Client: What sort of surface does this binder cover?

Consultant: It covers part of the bacterial large ribosomal subunit protein bL12: helices rich in leucine and valine, along with loops and further helical surface carrying several acidic side chains. The structures and binding outcomes here are all computer predictions, with nothing measured.

Client: The target sequence is: MADTKAKKEESSKEEKTKKLSKNIQTLVDAVKKLSLMEVAELVKALEKEFGVSAAAPVMAAATATAGNAAPAEEQSEFDVILKDAGSNKIGAIKAVRVLKPDLGLSDAKKFVESTPQTVLESAGKDAANEAKKALEEAGCVVELK

The starting binder, a 68-residue minibinder, is: NHGLSPRELFVLVLRATLSTTNNMYRRVQREWVRAARAGDRRMYRKYKRDLRTLKRLRRRLRAMLAAQ

The first candidate puts Leu9Tyr and Val13Tyr into the binder's first helix. What do they change?

Consultant: The starting design has no reliable pose, so neither old residue has known partners. Predicted affinity stays about level. The placement remains uncertain with the tyrosines, and the starting design stays the current lead.

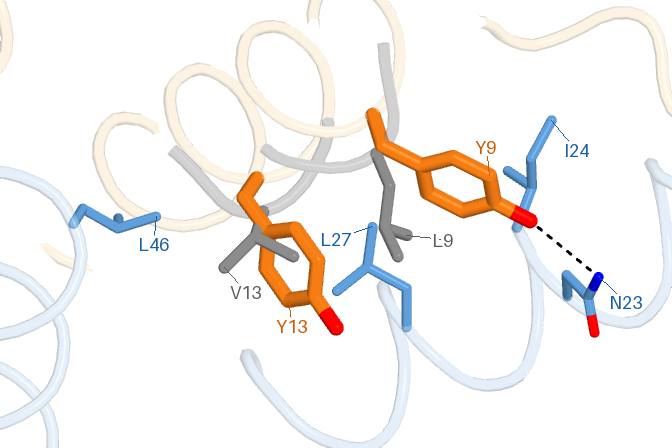
Leu9Tyr and Val13Tyr near target Asn23, Ile24, Leu27 and Leu46, with old side chains gray, new ones orange and target residues blue. Only one of the repeated predictions is pictured each time, with dashes for its possible hydrogen bonds; the text goes by what most predictions agree on, which may be fewer bonds.

Client: What about Tyr25Arg, in the same helix?

Consultant: Tyr25 likewise has no contacts we can trust. Predicted affinity increases, and this becomes the current lead. A defined pose emerges, with Arg25 forming a salt bridge to target Glu77 and a hydrogen bond to the backbone of target Ser122. Its long, positively charged side chain probably helps fix the binder against these loops.

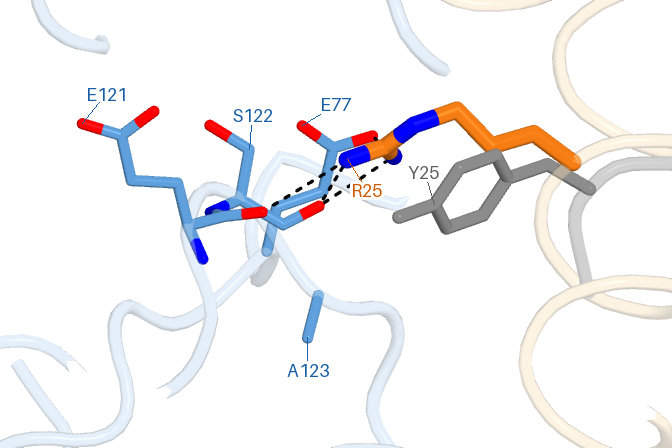
Tyr25Arg with target Glu77, Glu121, Ser122 and Ala123.

Client: Next come Phe10Tyr and Leu57Phe, one in each helix.

Consultant: Phe10 rests against target Leu46 and Phe50, and Leu57 against target Val39, Ala40 and Val43. Predicted affinity decreases sharply, and the pose becomes unreliable. A hydroxyl or a bulkier ring could disturb these nonpolar contacts, but this pair cannot show which matters.

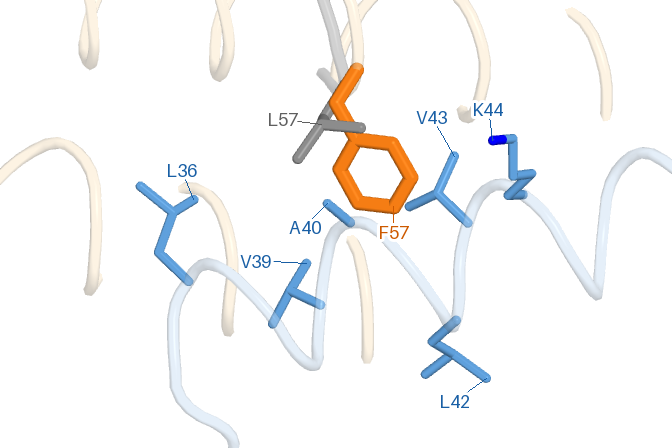
Leu57Phe, laid onto the earlier pose, with target Leu36, Val39, Ala40, Leu42, Val43 and Lys44.

Client: How does Leu57Met fare?

Consultant: It replaces the same leucine, on target Val39, Ala40 and Val43. The result is a decrease in predicted affinity, again without a dependable pose. Methionine is also hydrophobic, so the site seems to need leucine's branched shape as well.

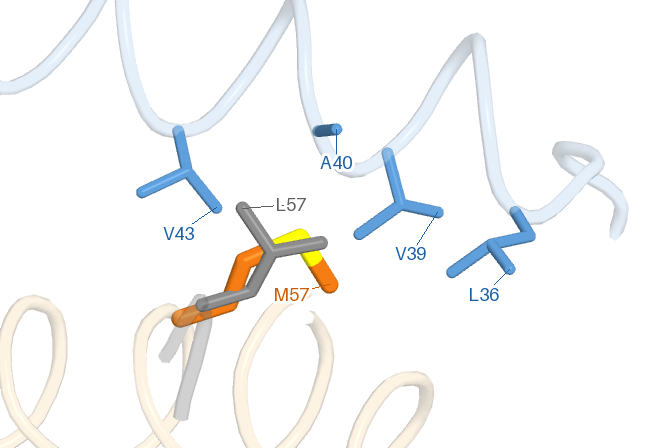
Leu57Met with target Leu36, Val39, Ala40 and Val43.

Client: And Leu12Gln with Gln68Glu?

Consultant: Leu12, in the first helix, touches target Val28, while Gln68 at the binder's tail touches target Phe50. Predicted affinity decreases and the binder loses its clear placement. Greater polarity beside nonpolar partners is a plausible cause, at either position.

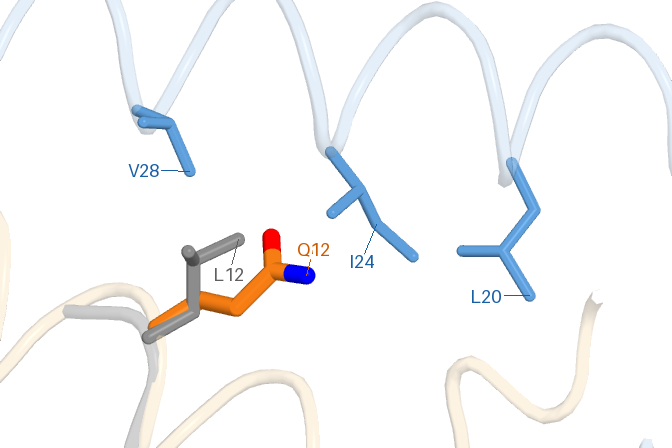
Leu12Gln with target Leu20, Ile24 and Val28.

Client: What happens with Leu57Phe alone?

Consultant: Leu57 again starts on target Val39, Ala40 and Val43. There is a large decrease in predicted affinity, and no pose can be trusted. This substitution is therefore damaging without Phe10Tyr, perhaps because a rigid ring fits poorly between the helices.

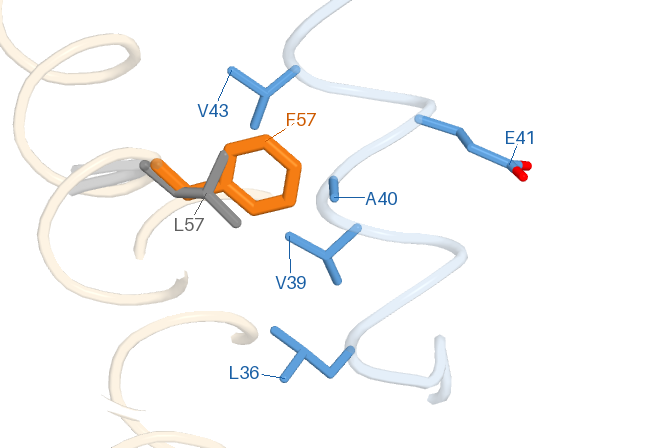
Leu57Phe, laid onto the earlier pose, with target Leu36, Val39, Ala40, Glu41 and Val43.

Client: Suppose we combine Arg25Tyr and Leu57Asp.

Consultant: Arg25 holds target Glu77 and Ser122, and Leu57 sits on the nonpolar patch around target Val43. Predicted affinity decreases steeply, leaving the pose unresolved. The pair removes the salt bridge and puts a charge at a hydrophobic site, and both probably contribute. The current lead still carries only Tyr25Arg.

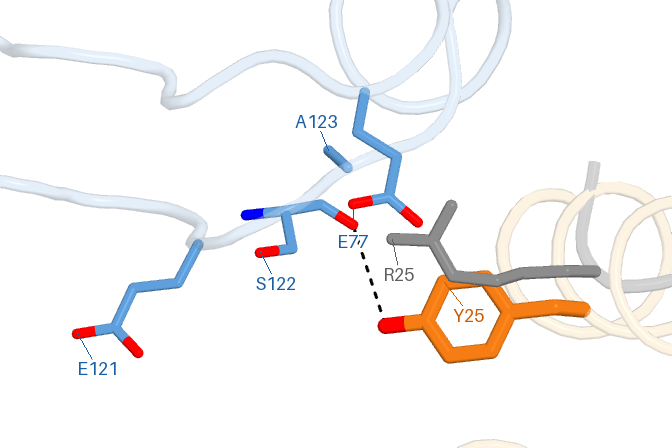
Arg25Tyr with target Glu77, Glu121, Ser122 and Ala123.

Client: What does Arg37Ile do, late in the first helix?

Consultant: Arg37 lies against target Val98 and forms salt bridges with target Glu130 and Glu137. Predicted affinity increases greatly, making this the current lead. Ile37 settles against target Leu99 and Ala134, and binder Val33 gains contact with target Ala131. Compact hydrophobic packing is apparently worth more here than salt bridges, which must compete with water.

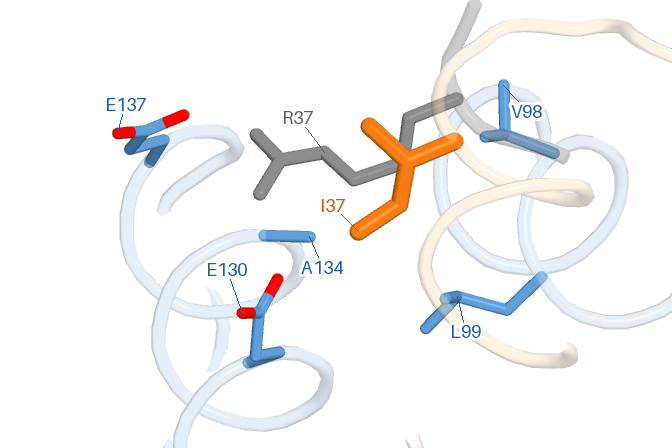
Arg37Ile with target Val98, Leu99, Glu130, Ala134 and Glu137.

Client: How about Met24Tyr plus Arg41Tyr?

Consultant: Met24, in the first helix, contacts target Ser35, Leu36 and Val39; Arg41, in the second, contacts target Pro101. Together the substitutions decrease predicted affinity. Tyr41 keeps the proline contact, while Tyr24 moves toward target Leu34 and Ser35, hydrogen bonding to the Leu34 backbone. Losing the packing on Leu36 and Val39 may outweigh that bond, though Tyr41 could share the blame.

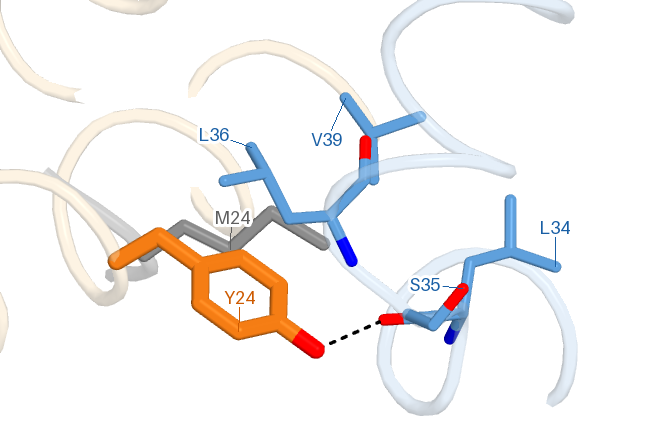
Met24Tyr with target Leu34, Ser35, Leu36 and Val39.

Client: The next candidate has Thr53Ile, Arg58Ala, Arg59Lys and Arg60His, all in the second helix.

Consultant: Thr53 touches target Leu36, Arg58 pairs with target Glu77, and Arg59 has no lasting partner. Arg60 lies on target Val43 and forms a salt bridge with Glu47. Predicted affinity decreases by a wide margin. Ala58 and Lys59 make no stable contact, Ile53 and His60 only graze their partners, and binder Val33 loses target Glu130 and Ala131. The missing salt bridges are likely suspects, but no substitution is isolated.

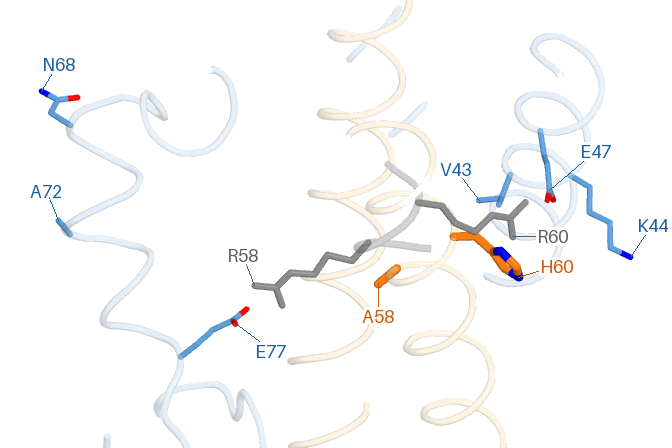
Arg60His and Arg58Ala with target Val43, Lys44, Glu47, Asn68, Ala72 and Glu77.

Client: What of Phe10Trp and Lys55Leu?

Consultant: Phe10 sits on target Leu46 and Phe50, whereas Lys55 has no consistent contact. A large decrease in predicted affinity follows. Trp10 keeps those partners and adds target Glu49, and Leu55 remains unengaged. Farther away, binder Gln29 moves its hydrogen bond from the backbone of target Ser122 to that of Glu121, and binder Val33 loses target Glu130 and Ala131. The bigger ring may nudge the binder, but the local contacts do not explain the loss.

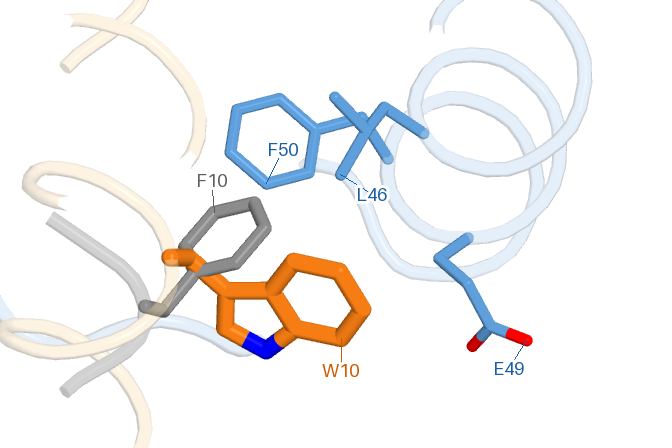
Phe10Trp with target Leu46, Glu49 and Phe50.

Client: And Leu61Phe with Met64Leu, near the end of the second helix?

Consultant: Leu61 meets target Val43, and Met64 meets target Leu46 and Glu47. Predicted affinity decreases heavily. The binder shifts, neither new residue finds a regular partner, and binder Val13 loses target Leu46. Both replacements are hydrophobic, which suggests that shape matters along this target helix.

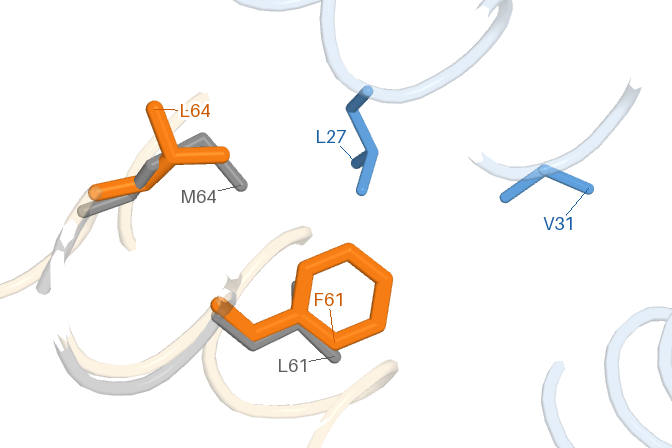
Met64Leu and Leu61Phe, with the old binder laid onto the new pose, near target Leu27 and Val31.

Client: Now take Ala16Val, Ser19Glu, Met24Leu and Thr53Ile together.

Consultant: Ala16 touches target Val31, and Ser19 has no persistent partner. Met24 contacts target Ser35, Leu36 and Val39, and Thr53 contacts target Leu36. This combination increases predicted affinity, and all of it enters the current lead.

Val16 reaches target Val28, Val31 and Lys32, while Glu19 just brushes Lys32. Leu24 keeps target Val39, and Ile53 keeps target Leu36. Binder Ile37 gains target Val98, though binder Leu57 loses Val39. Fuller packing by valine is a reasonable explanation, but the credit belongs to the group. Thr53Ile also appeared in a losing combination, so its own effect is unknown.

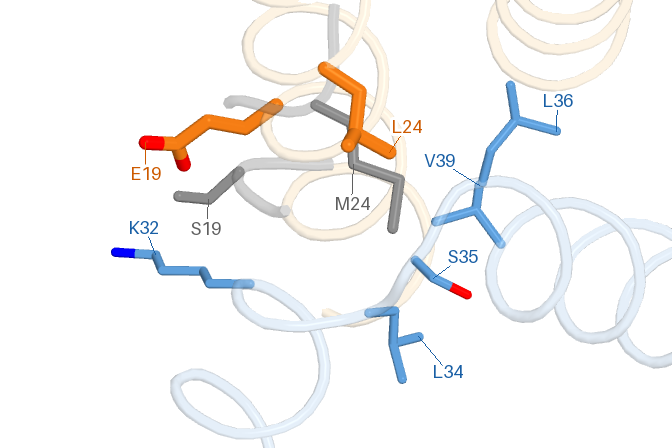
Met24Leu and Ser19Glu with target Lys32, Leu34, Ser35, Leu36 and Val39.

Client: Does Leu65Ile matter?

Consultant: Leu65, near the binder's end, has no sustained contact with the target. Predicted affinity is essentially unchanged, so the current lead stands. Ile65 skims target Ala66; binder Leu9 gains target Ile24, and binder Ile37 loses Val98. A conservative change at the rim probably has little to alter.

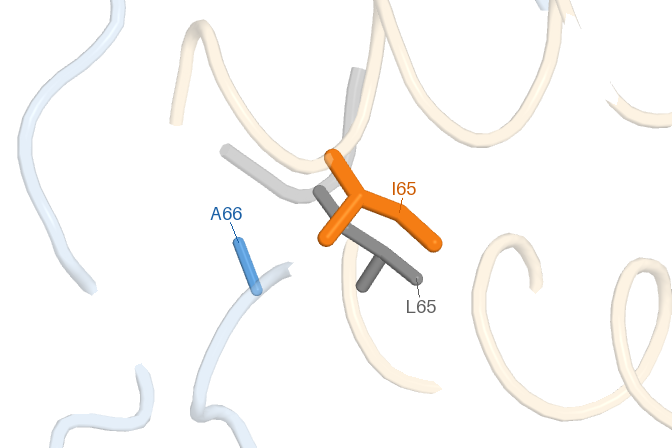
Leu65Ile with target Ala66.

Client: What about Arg41Ala?

Consultant: Arg41 leans on target Pro101. With this substitution, predicted affinity decreases. Ala41 loses the contact, and a new salt bridge between binder Arg62 and target Glu74 does not make up for it. Alanine is probably too short to reach the proline ring.

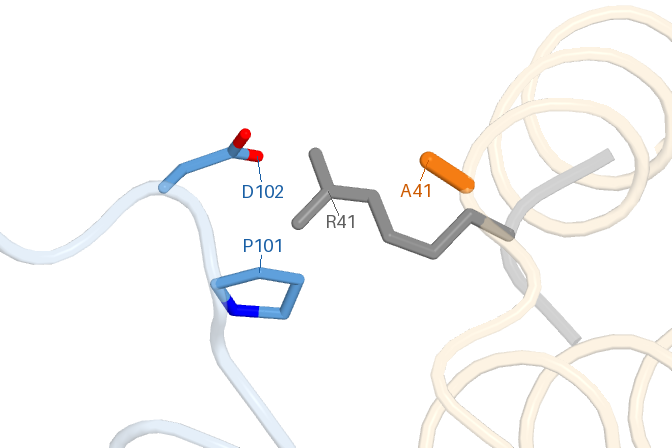
Arg41Ala with target Pro101 and Asp102.

Client: How do Trp32Val and Arg45His turn out?

Consultant: Trp32, in the first helix, rests on target Leu120; Arg45, in the second, has no fixed partner. Predicted affinity increases, and both join the current lead. Val32 has no lasting contact and His45 only grazes target Asp102, so the gain may be indirect.

Binder Arg26 now forms a salt bridge with target Glu77 and touches Gly124. Binder Gln29 switches its hydrogen bond from the backbone of target Ser122 to that of Glu121 and leaves Ala127, while binder Ile37 loses target Val98. Removing the bulky tryptophan may let the helix reseat, though its effect cannot be separated from the histidine's.

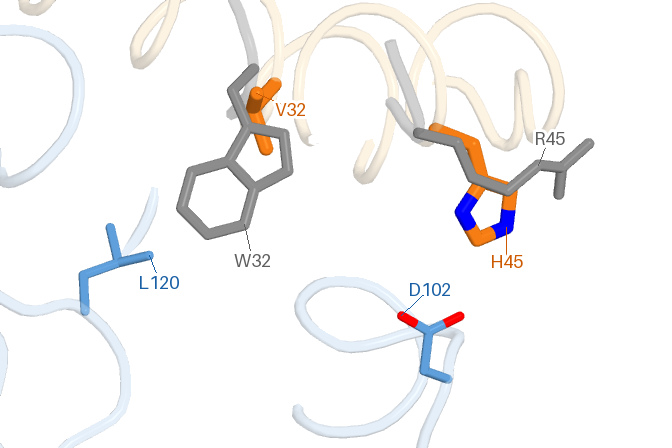
Trp32Val and Arg45His with target Asp102 and Leu120.

Client: And Val28Ala with Arg41Met?

Consultant: The binder's Val28 makes no regular contact, and Arg41 lies against target Pro101. Predicted affinity holds about steady, and the current lead is kept. Ala28 stays unengaged, Met41 preserves the proline contact, and binder Tyr44 gains a hydrogen bond to target Asp102. Taken with the alanine and tyrosine candidates, this suggests that position 41 suits a long, flexible side chain, charged or not.

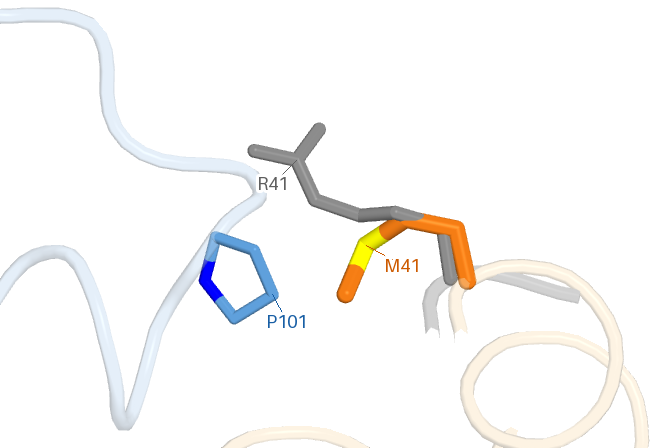
Arg41Met with target Pro101.

Client: What follows from Leu4Glu, Phe10Trp, Thr17Glu and Leu57Arg?

Consultant: Leu4, in the opening loop, touches target Ile24. Phe10 sits on target Leu46 and Phe50, Thr17 on Leu42, and Leu57 on Ala40 and Val43. Predicted affinity decreases drastically. The pose moves, Trp10 lands on target Val43, and none of the new charged residues holds a contact. Binder Val16, Asp50 and Arg60 lose their packing on target Val28, Leu36 and Val43, respectively, although binder Lys48 gains a salt bridge with target Asp102. Charges facing a hydrophobic surface are the likely problem, possibly along with the larger ring.

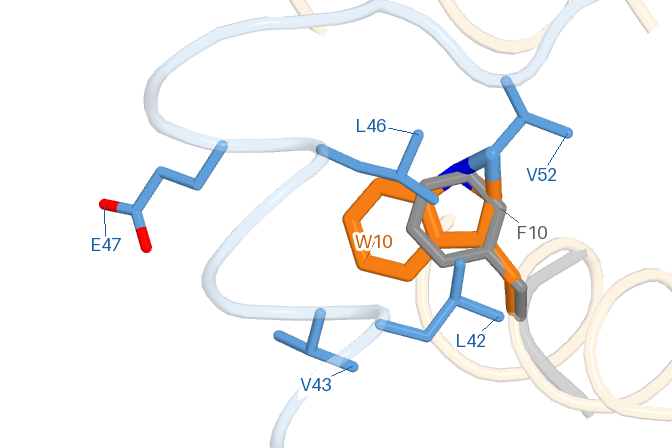
Phe10Trp, with the old binder laid onto the new pose, near target Leu42, Val43, Leu46, Glu47 and Val52.

Client: What does Arg26His do?

Consultant: Arg26, in the first helix, pairs with target Glu77 and touches Gly124. There is no appreciable change in predicted affinity, and the current lead stays. His26 hydrogen bonds to Glu77 and keeps Gly124, while binder Gln29 and Val33 gain target Ala127 and Glu130, respectively. A hydrogen bond seems sufficient here, perhaps because binder Arg25 already supplies positive charge nearby.

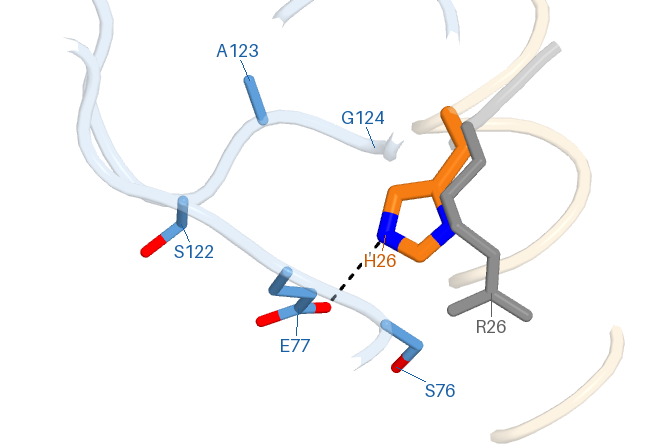
Arg26His with target Ser76, Glu77, Ser122, Ala123 and Gly124.

Client: Which design comes out best overall?

Consultant: The one carrying Ala16Val, Ser19Glu, Met24Leu, Tyr25Arg, Trp32Val, Arg37Ile, Arg45His and Thr53Ile. Its predicted affinity is far above that of the start, and its modelled interface is well defined. Its sequence is: NHGLSPRELFVLVLRVTLETTNNLRRRVQREVVRAAIAGDRRMYHKYKRDLRILKRLRRRLRAMLAAQ

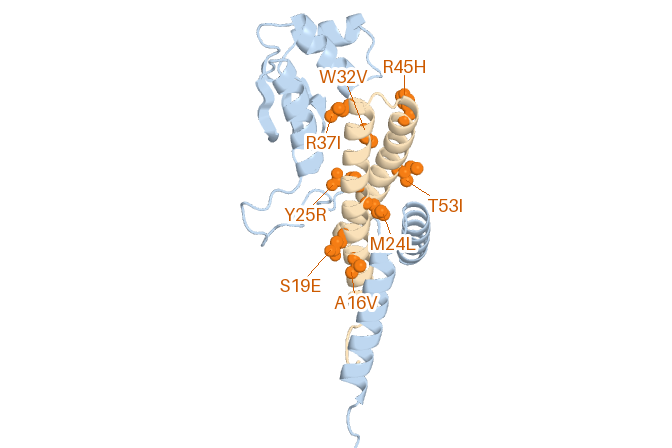
The whole final complex, with the target pale blue, the binder pale orange and side chains that differ from the start as orange spheres.

Client: So what does this target want from a binder?

Consultant: The predictions favor closely fitted hydrophobic side chains along the target's nonpolar helices. Binder Leu57 covers target Ala40 and Val43, supported by Leu61 and Met64, and binder Phe10 covers target Leu46 and Phe50. Binder Leu12 and Val16 meet target Val28. Toward the hairpin's turn, they favor a compact hydrophobe at binder position 37 against target Leu99, and a long, flexible side chain at 41 against target Pro101.

At the polar loops, they favor arginine at binder position 25 for target Glu77 and the Ser122 backbone, with arginine or histidine at 26. Binder Arg30, Arg34 and Arg60 pair with target Asp126, Glu130 and Glu47, respectively, though none is tested alone.

The predictions argue against replacing Leu57, even with another hydrophobe, and against trimming position 41 to alanine. With less certainty, since those substitutions come in groups, they also disfavor larger rings at binder positions 10 and 61, and charges facing the target's hydrophobic surface.